# A nanobody interface on a Clostridium phage portal protein

## The starting design

The target is a phage portal protein from Clostridium, possibly a single domain of it, and the binder is a nanobody. All structures and binding effects here are computed predictions, not measurements.

Target sequence: MVNFNERDVLKNKFFTLWFNNEEKATVLTAKATSSLKTQKIPIAGQLGEPSIPIGSEGTGSLSFYKIIDDTLNKDINDCIKAGQPFKFDLIGELENKDTGGSYRVIIENCQITSFEVLNIDITSTDVVKQSYDFEYNPDDVTVE

Starting nanobody: EVQLVESGGGLVQAGGSLRLSCVASGILSISLRQAWYRQPPGNERDWVATILFDRTEYADSVKGRFTVSRDNAKNTLYLQMNSLEPEDTATYYCWDKRDDIWGQGTLVTVSS

Structure prediction before any mutation:
Amino acid sequence: MVNFNERDVLKNKFFTLWFNNEEKATVLTAKATSSLKTQKIPIAGQLGEPSIPIGSEGTGSLSFYKIIDDTLNKDINDCIKAGQPFKFDLIGELENKDTGGSYRVIIENCQITSFEVLNIDITSTDVVKQSYDFEYNPDDVTVE
Amino acid sequence: EVQLVESGGGLVQAGGSLRLSCVASGILSISLRQAWYRQPPGNERDWVATILFDRTEYADSVKGRFTVSRDNAKNTLYLQMNSLEPEDTATYYCWDKRDDIWGQGTLVTVSS
């Protein structure tokens, strides 16, 4: 039986994101998923096949409110023109303000895999948003 | 094509201080994880200090005497070296985890 106090639950609204050394107060969504790859092996005399790990991969996505002075899309595009990947480090921190507990994830060497060059609807009254997809090596993840 | 350039090395008397600088240039941002290494004459390259975002770690031989810091606006990594000893004589290199990039090194000589 798992026992917990409801006050110990982390809440999304106390989330801080750093993109490299810059706190991104405009963040809307952040997700990073490490997928474990396994291979089943038969063992003589057993009906079940246990699994062993054979690798892992990391993928994620970010979205922000778009601001006029943001140079990120220009920087990514400059890397593309130079034939170079755009890499960045990511830090996400959830904090429980009631207990002072926290959960921090550091992902080093993220690489942008897609970004929106242009996504405008002049008929919309919504604030303009910007989305990015990225990959990373799960070995570069630190969880605290 | 990120480049790291160290500076600030030189000859100093034992007990003295030096501050090394490592300036990064290029179109990519530098990583949150940067480090200083040193290579004493005729020996292997040894780790000295690491900075990761807001945390620092030091080799036991330099704890309390050396301080690593970073100025993100200038893309510059620093190593403040105090209470220098002759055993600190080495070529000091900065390192950036993104693409495993090294500088050319700066020589520090500590005389008795």

Numbering runs sequentially along each chain, without an antibody scheme. The binder lies across the target's strands and an adjoining loop. In CDR1, Ser29 hydrogen-bonds to target Asn20, Leu32 rests against target Asn20, Asn21, Asp89 and Ile91, and Arg33 pairs with target Glu108. In CDR2, Phe53 covers target Trp18, Ile91 and Arg104, while Asp54 and Arg55 form salt bridges with target Arg104 and Glu144, respectively. In CDR3, Lys97 pairs with target Glu108 and Asp140, Arg98 with target Asp89, and Asp99 with target Lys87.

Each mutant carries swaps in the binder and is compared with its parent, the best design up to that point.

## The hydrophobic patch and CDR3 charges

Once p.Ile30Glu, p.Leu32Val and p.Leu52Val are adopted, the binder is predicted to bind far more loosely. No reliable complex emerges. Positions 30 and 52 only graze the target, so shortening the well-packed Leu32 is a plausible cause, although the added charge may also matter.

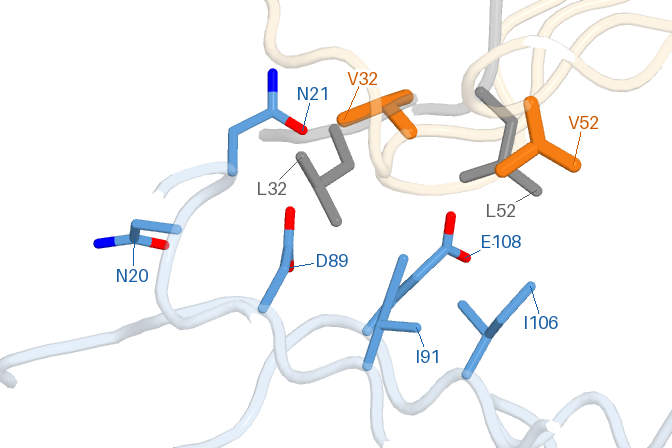
Swaps p.Leu32Val and p.Leu52Val near target Asp89, Ile91 and Ile106, with old side chains gray, new ones orange and target residues blue. Dashes in these pictures mark polar contacts in a single prediction; the text goes by what most predictions agree on, which may be fewer bonds.

With p.Phe53Leu, p.Lys97Tyr and p.Arg98Asn installed, the mutant is a much inferior binder in the prediction. Its placement is uncertain. It gives up an aromatic ring and the positive charges facing target Asp89, Glu108 and Asp140.

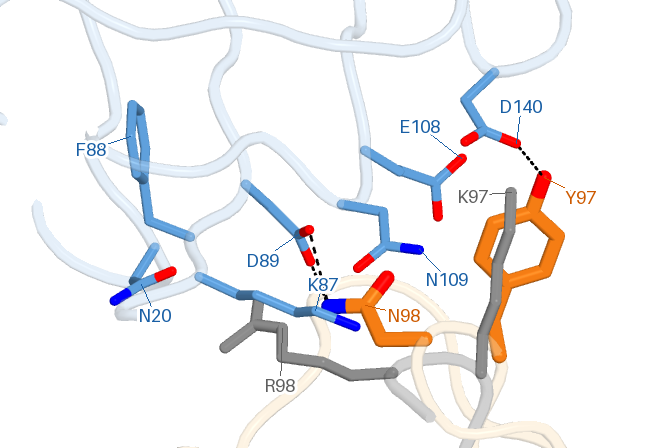
Swaps p.Arg98Asn and p.Lys97Tyr near target Asp89, Glu108 and Asp140.

With p.Phe53Leu, p.Lys97Arg and p.Asp99Asn, the binder is expected to bind much less tightly. Again no pose is dependable. Position 97 stays positive, but Asn99 cannot form a salt bridge with target Lys87, and leucine lacks the flat face that Phe53 offers target Trp18.

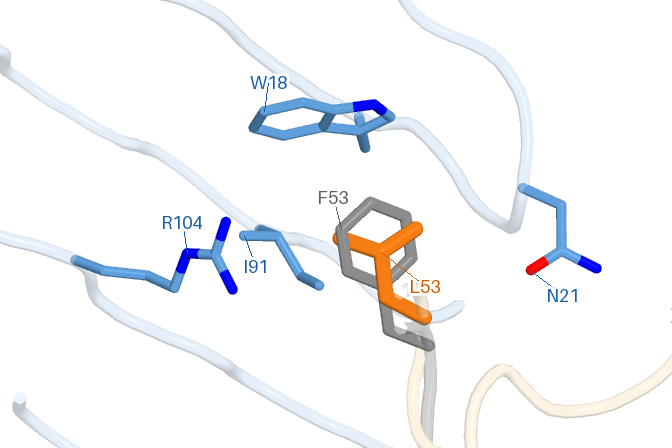
Swap p.Phe53Leu near target Trp18, Ile91 and Arg104.

The modeled complex suggests that p.Leu52Phe, p.Lys97Arg and p.Arg98Thr together loosen binding. Binder Phe52 gains packing against target Ile106 and Glu108, and Arg97 preserves the lysine's salt bridges. Thr98, however, trades the salt bridge to target Asp89 for a hydrogen bond and no longer reaches target Asn20 or Phe88. Binder Asp99 also loses its pairing. These losses probably outweigh the gain.

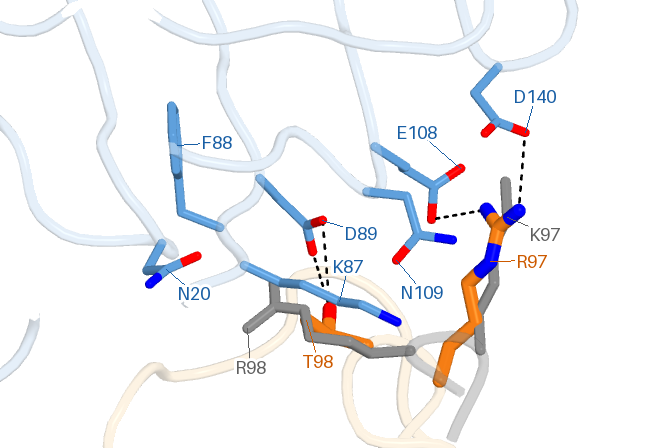
Swaps p.Arg98Thr and p.Lys97Arg near target Lys87, Asp89 and Glu108.

Once p.Ser31Ala, p.Leu32Asp and p.Phe53Ile are adopted, predicted binding is far looser. The model cannot place this mutant with confidence. Binder Asp32 would put a negative charge beside target Asp89 and the nonpolar Ile91, while position 53 loses its ring.

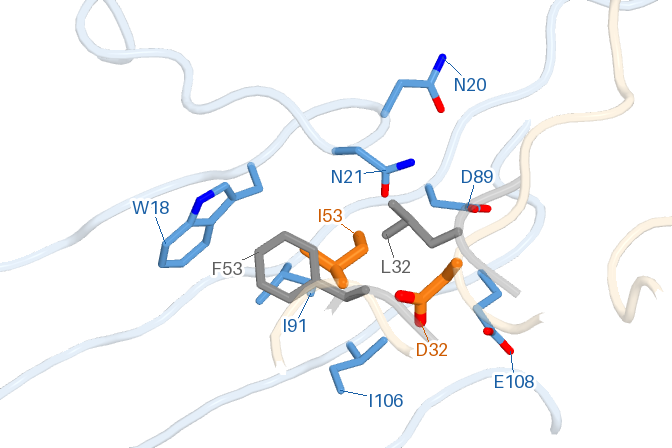
Swaps p.Leu32Asp and p.Phe53Ile near target Trp18, Asp89 and Ile91.

With p.Leu32Arg, p.Leu52Val and p.Arg98Ser installed, the mutant is predicted to be much inferior. It has no settled pose. Binder Arg32 brings a long, charged group into a packed site, and Ser98 cannot replace arginine's salt bridge to target Asp89.

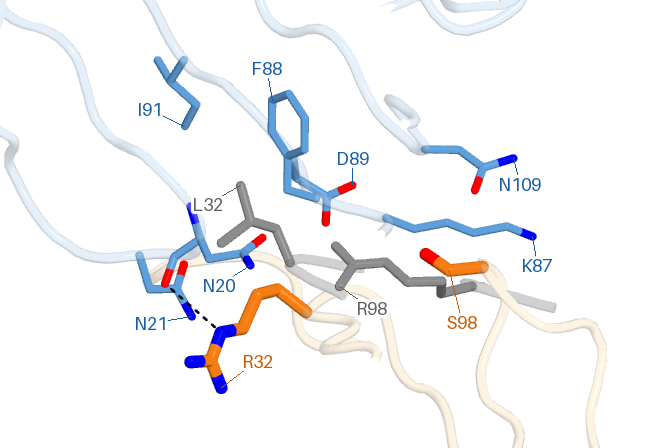
Swaps p.Leu32Arg and p.Arg98Ser near target Asn20, Asp89 and Ile91.

With p.Leu28Arg, p.Leu52Lys and p.Arg98Lys, the binder is expected to bind far less tightly. No trustworthy complex is available to explain why. Binder Lys98 keeps the charge but lacks arginine's broad hydrogen-bonding head, and the other swaps put charges where leucines brush the target.

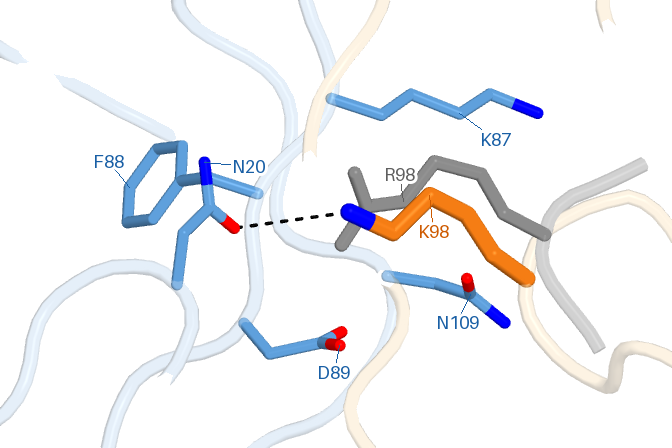
Swap p.Arg98Lys near target Asn20, Lys87 and Asp89.

## The CDR2 edge and the Asp89 strand

The modeled complex suggests that p.Leu52Trp alone loosens binding. The indole rests on target Ile106 and Thr142, where leucine only skims Ile106 and Glu108. Meanwhile, binder Arg33 loses its packing on target Glu108, and binder Asn72 on target Asn21. In this parent, the added bulk may unsettle other contacts.

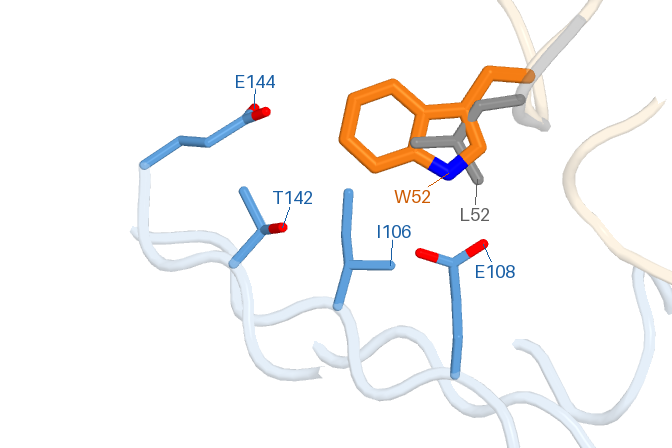
Swap p.Leu52Trp near target Ile106, Glu108 and Thr142.

Once p.Ser31Gly, p.Leu32Arg and p.Arg98Glu are adopted, the binder is predicted to bind much more loosely. Its pose is unreliable. Binder Glu98 would turn attraction to target Asp89 into repulsion, and position 32 again carries a charge.

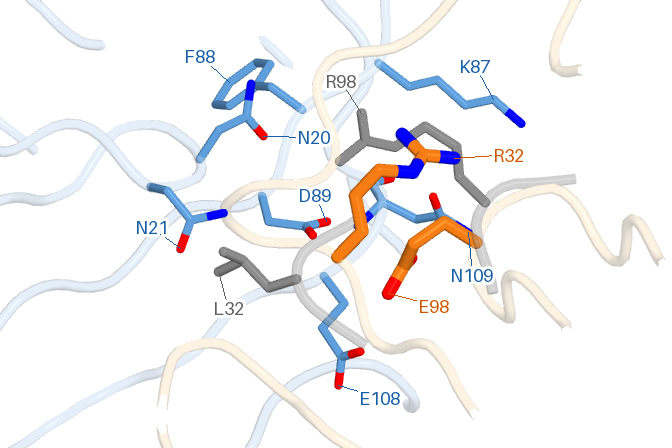
Swaps p.Arg98Glu and p.Leu32Arg, laid onto the parent's pose, near target Asn20, Asp89 and Glu108.

With p.Leu28Ala, p.Leu32Ile and p.Asp99His installed, the mutant is a superior binder in the prediction. Binder Ile32 keeps the backbone hydrogen bond to target Asp89 and exchanges packing on Asn21 for Glu108. Neither Ala28 nor His99 touches the target steadily, so the salt bridge to target Lys87 appears dispensable. Binder Ser29, Arg70 and Arg98 gain contacts with target Asn20, Asn21 and Asp89, respectively. No single swap can be credited, and all three carry into the new parent.

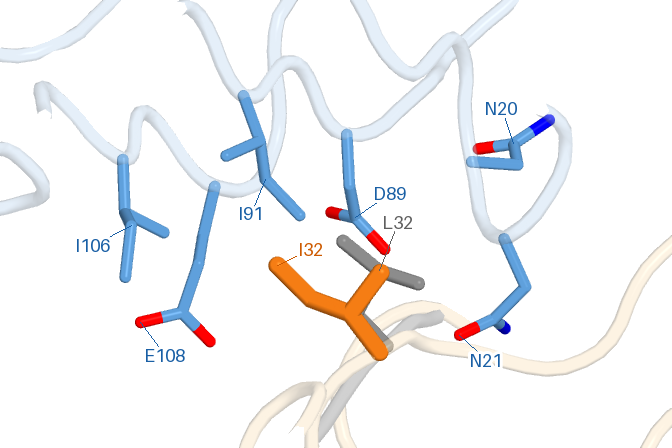
Swap p.Leu32Ile near target Asp89, Ile91 and Glu108.

## The surfaces around Arg104 and Glu108

With p.Ser29Met, p.Ile32Leu and p.Asp54Asn, the binder is expected to bind much less tightly. Binder Met29 abandons the hydrogen bond to target Asn20 and lies against Phe86 instead. Binder Leu32 no longer packs against target Asn20 or Glu108, and Asn54 reduces the salt bridge with target Arg104 to a hydrogen bond. Any of these could contribute.

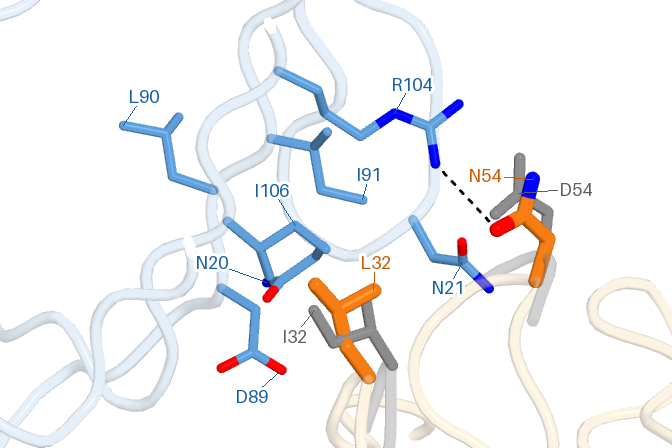
Swaps p.Ile32Leu and p.Asp54Asn near target Asp89, Ile91 and Arg104.

The modeled complex suggests that p.Phe53Leu, p.Arg55Ile and p.Lys97Arg greatly loosen binding. Binder Leu53 touches target Ile91 and Ile106 but leaves Trp18 and Arg104. Binder Ile55 removes a positive charge from beside target Arg104, at the cost of the salt bridge to Glu144. Binder Arg97 adds a pairing with target Asp140, which apparently cannot offset these losses and those at target Asn20 and Asn21.

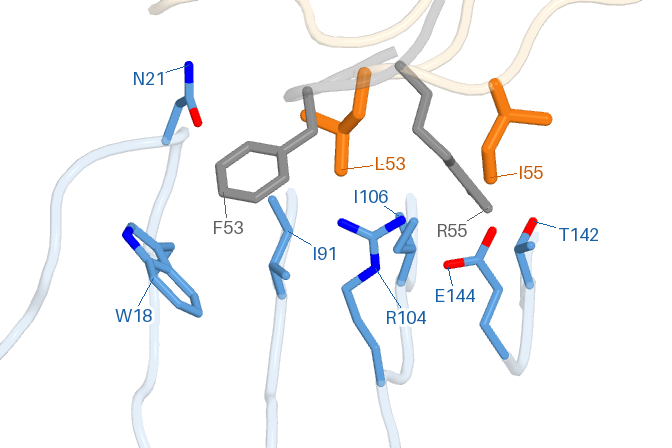
Swaps p.Phe53Leu and p.Arg55Ile near target Trp18, Arg104 and Glu144.

Once p.Ser31Gly, p.Arg33Leu and p.Phe53Leu are adopted, predicted binding is far looser. The complex is poorly defined. Binder Leu33 offers no charge to target Glu108, and the ring at position 53 is again missing.

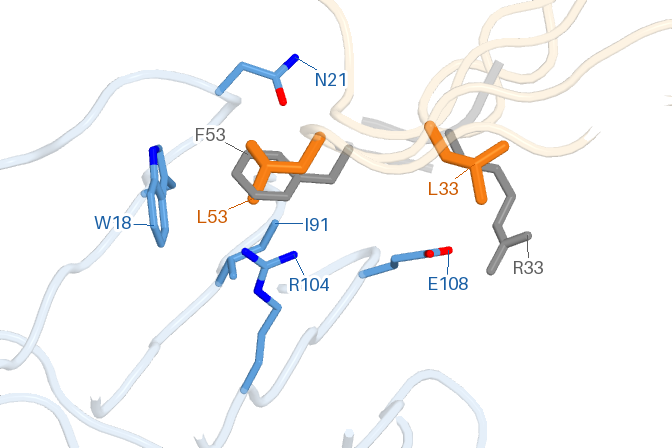
Swaps p.Phe53Leu and p.Arg33Leu near target Trp18, Ile91 and Glu108.

With p.Arg33His, p.Asp54Trp and p.Arg98Ser installed, the mutant is predicted to be a far inferior binder. No convincing pose is found, plausibly because the swaps remove the charged partners of target Glu108, Arg104 and Asp89.

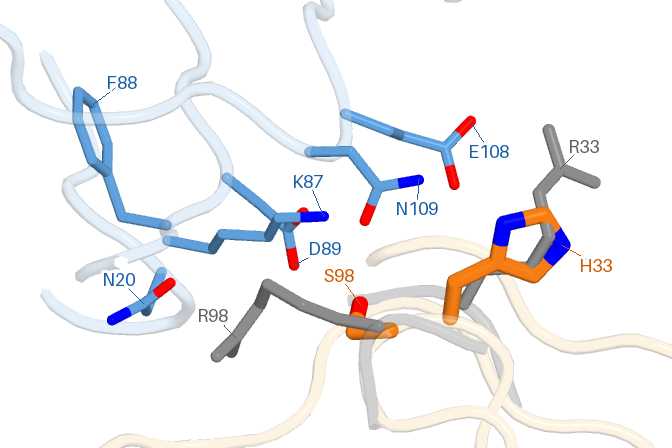
Swaps p.Arg98Ser and p.Arg33His, laid onto the parent's pose, near target Asp89 and Glu108.

## The margins of the CDR loops

With p.Ala28Gly, p.Ile30Val and p.Leu52Trp, the binder is expected to bind more tightly. Binder Trp52 now lies against target Ile106, Glu108 and Thr142 and hydrogen-bonds to Glu108. Gly28 and Val30 only brush the target, but binder Ile27 gains packing on target Cys79 and binder Glu1 a backbone hydrogen bond to target Gln84. Binder Ser29, Arg33 and Lys97 lose some packing. Since tryptophan alone fares worse in the starting design, its value seems to depend on context, perhaps the shape of CDR1. This mutant becomes the parent.

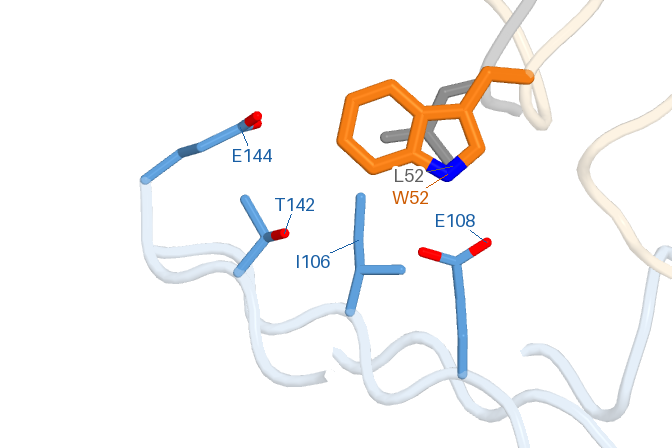
Swap p.Leu52Trp near target Ile106, Glu108 and Thr142.

The modeled complex suggests that p.Val30Thr leaves binding about unchanged. The similarly shaped side chains both just skim target Asn20, and the hydroxyl finds no partner on the target. The parent keeps valine.

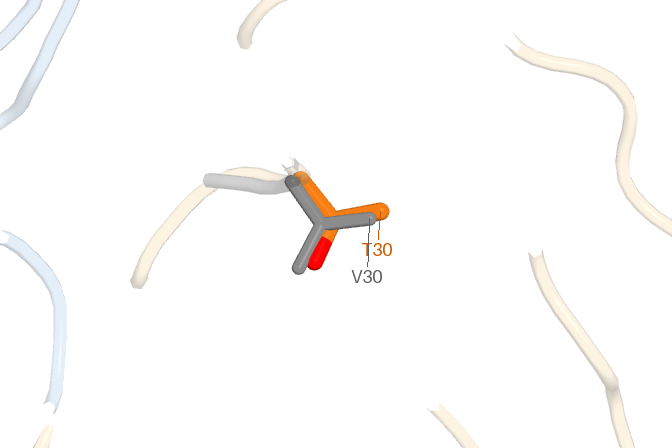
Swap p.Val30Thr, with no target residue close enough to draw.

Once p.His99Asn is adopted, the binder is predicted to bind more tightly. Neither residue contacts the target steadily, but neighboring Arg98 gains a hydrogen bond to the backbone of target Lys87 and packing on target Asp89 and Asn109. The benefit is probably indirect, through better seating of the arginine. The swap is carried forward.

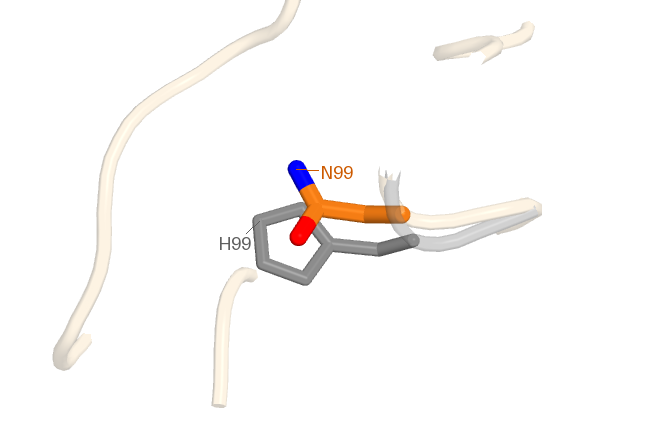
Swap p.His99Asn, with no target residue close enough to draw.

With p.Ser31Met installed, the mutant is a much inferior binder in the prediction. Serine lightly touches target Asn21, Asp89 and Glu108. Binder Met31 makes a backbone hydrogen bond to target Asn21, but binder Ile27 and Ser29 lose their hydrogen bonds to target Gln84 and Asn20, and Arg98 its packing on target Asp89. The longer side chain probably displaces the loop.

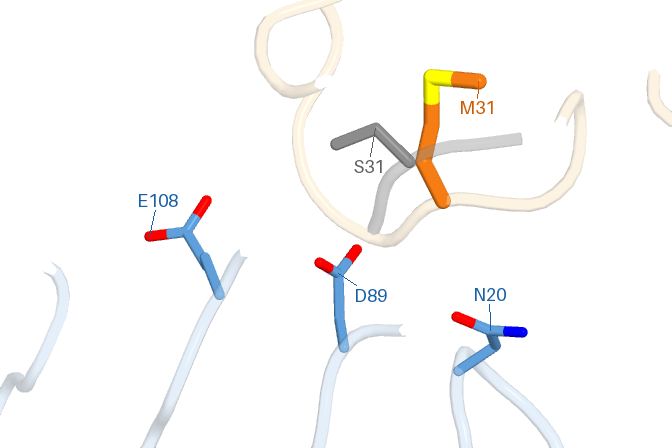
Swap p.Ser31Met near target Asn20, Asp89 and Glu108.

## The interface as a whole

The best design carries p.Leu28Gly, p.Ile30Val, p.Leu32Ile, p.Leu52Trp and p.Asp99Asn. It is predicted to bind far better than the start, with a confidently modeled interface.

Final nanobody: EVQLVESGGGLVQAGGSLRLSCVASGIGSVSIRQAWYRQPPGNERDWVATIWFDRTEYADSVKGRFTVSRDNAKNTLYLQMNSLEPEDTATYYCWDKRNDIWGQGTLVTVSS

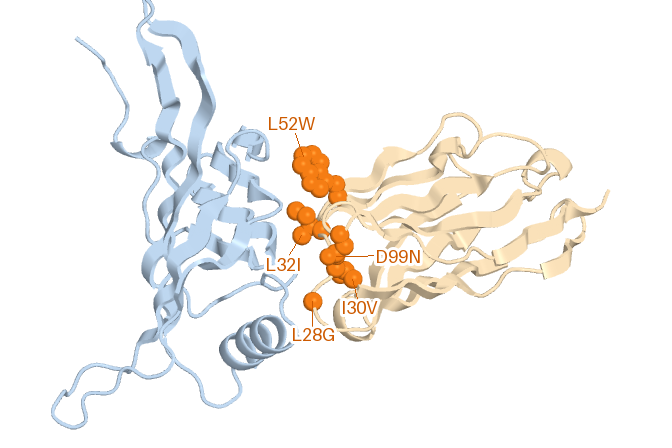
The final complex, with the target pale blue, the binder pale orange and side chains that differ from the start as orange spheres.

The predictions favor a nonpolar center, with binder Ile32 against target Asp89 and Ile91 and aromatic Phe53 over target Trp18. Around it they favor complementary charges: binder Arg98 for target Asp89, Arg33 for Glu108, Asp54 for Arg104 and Arg55 for Glu144. Every mutant replacing Phe53 or Arg98 fares worse, although these positions only ever change in combination with others.

At the margins, the predictions favor binder Ser29 hydrogen-bonding to target Asn20, Ile27 against target Cys79 and Gln84, and neutral Asn99 beside Arg98. Binder Trp52 suits target Ile106 and Thr142 in the context of the altered loops, and position 30 accepts valine or threonine. The changes to avoid are bulk at binder position 31, charge at 32, loss of the ring at 53, and removal or reversal of the charges paired with target Asp89, Arg104, Glu108 and Glu144.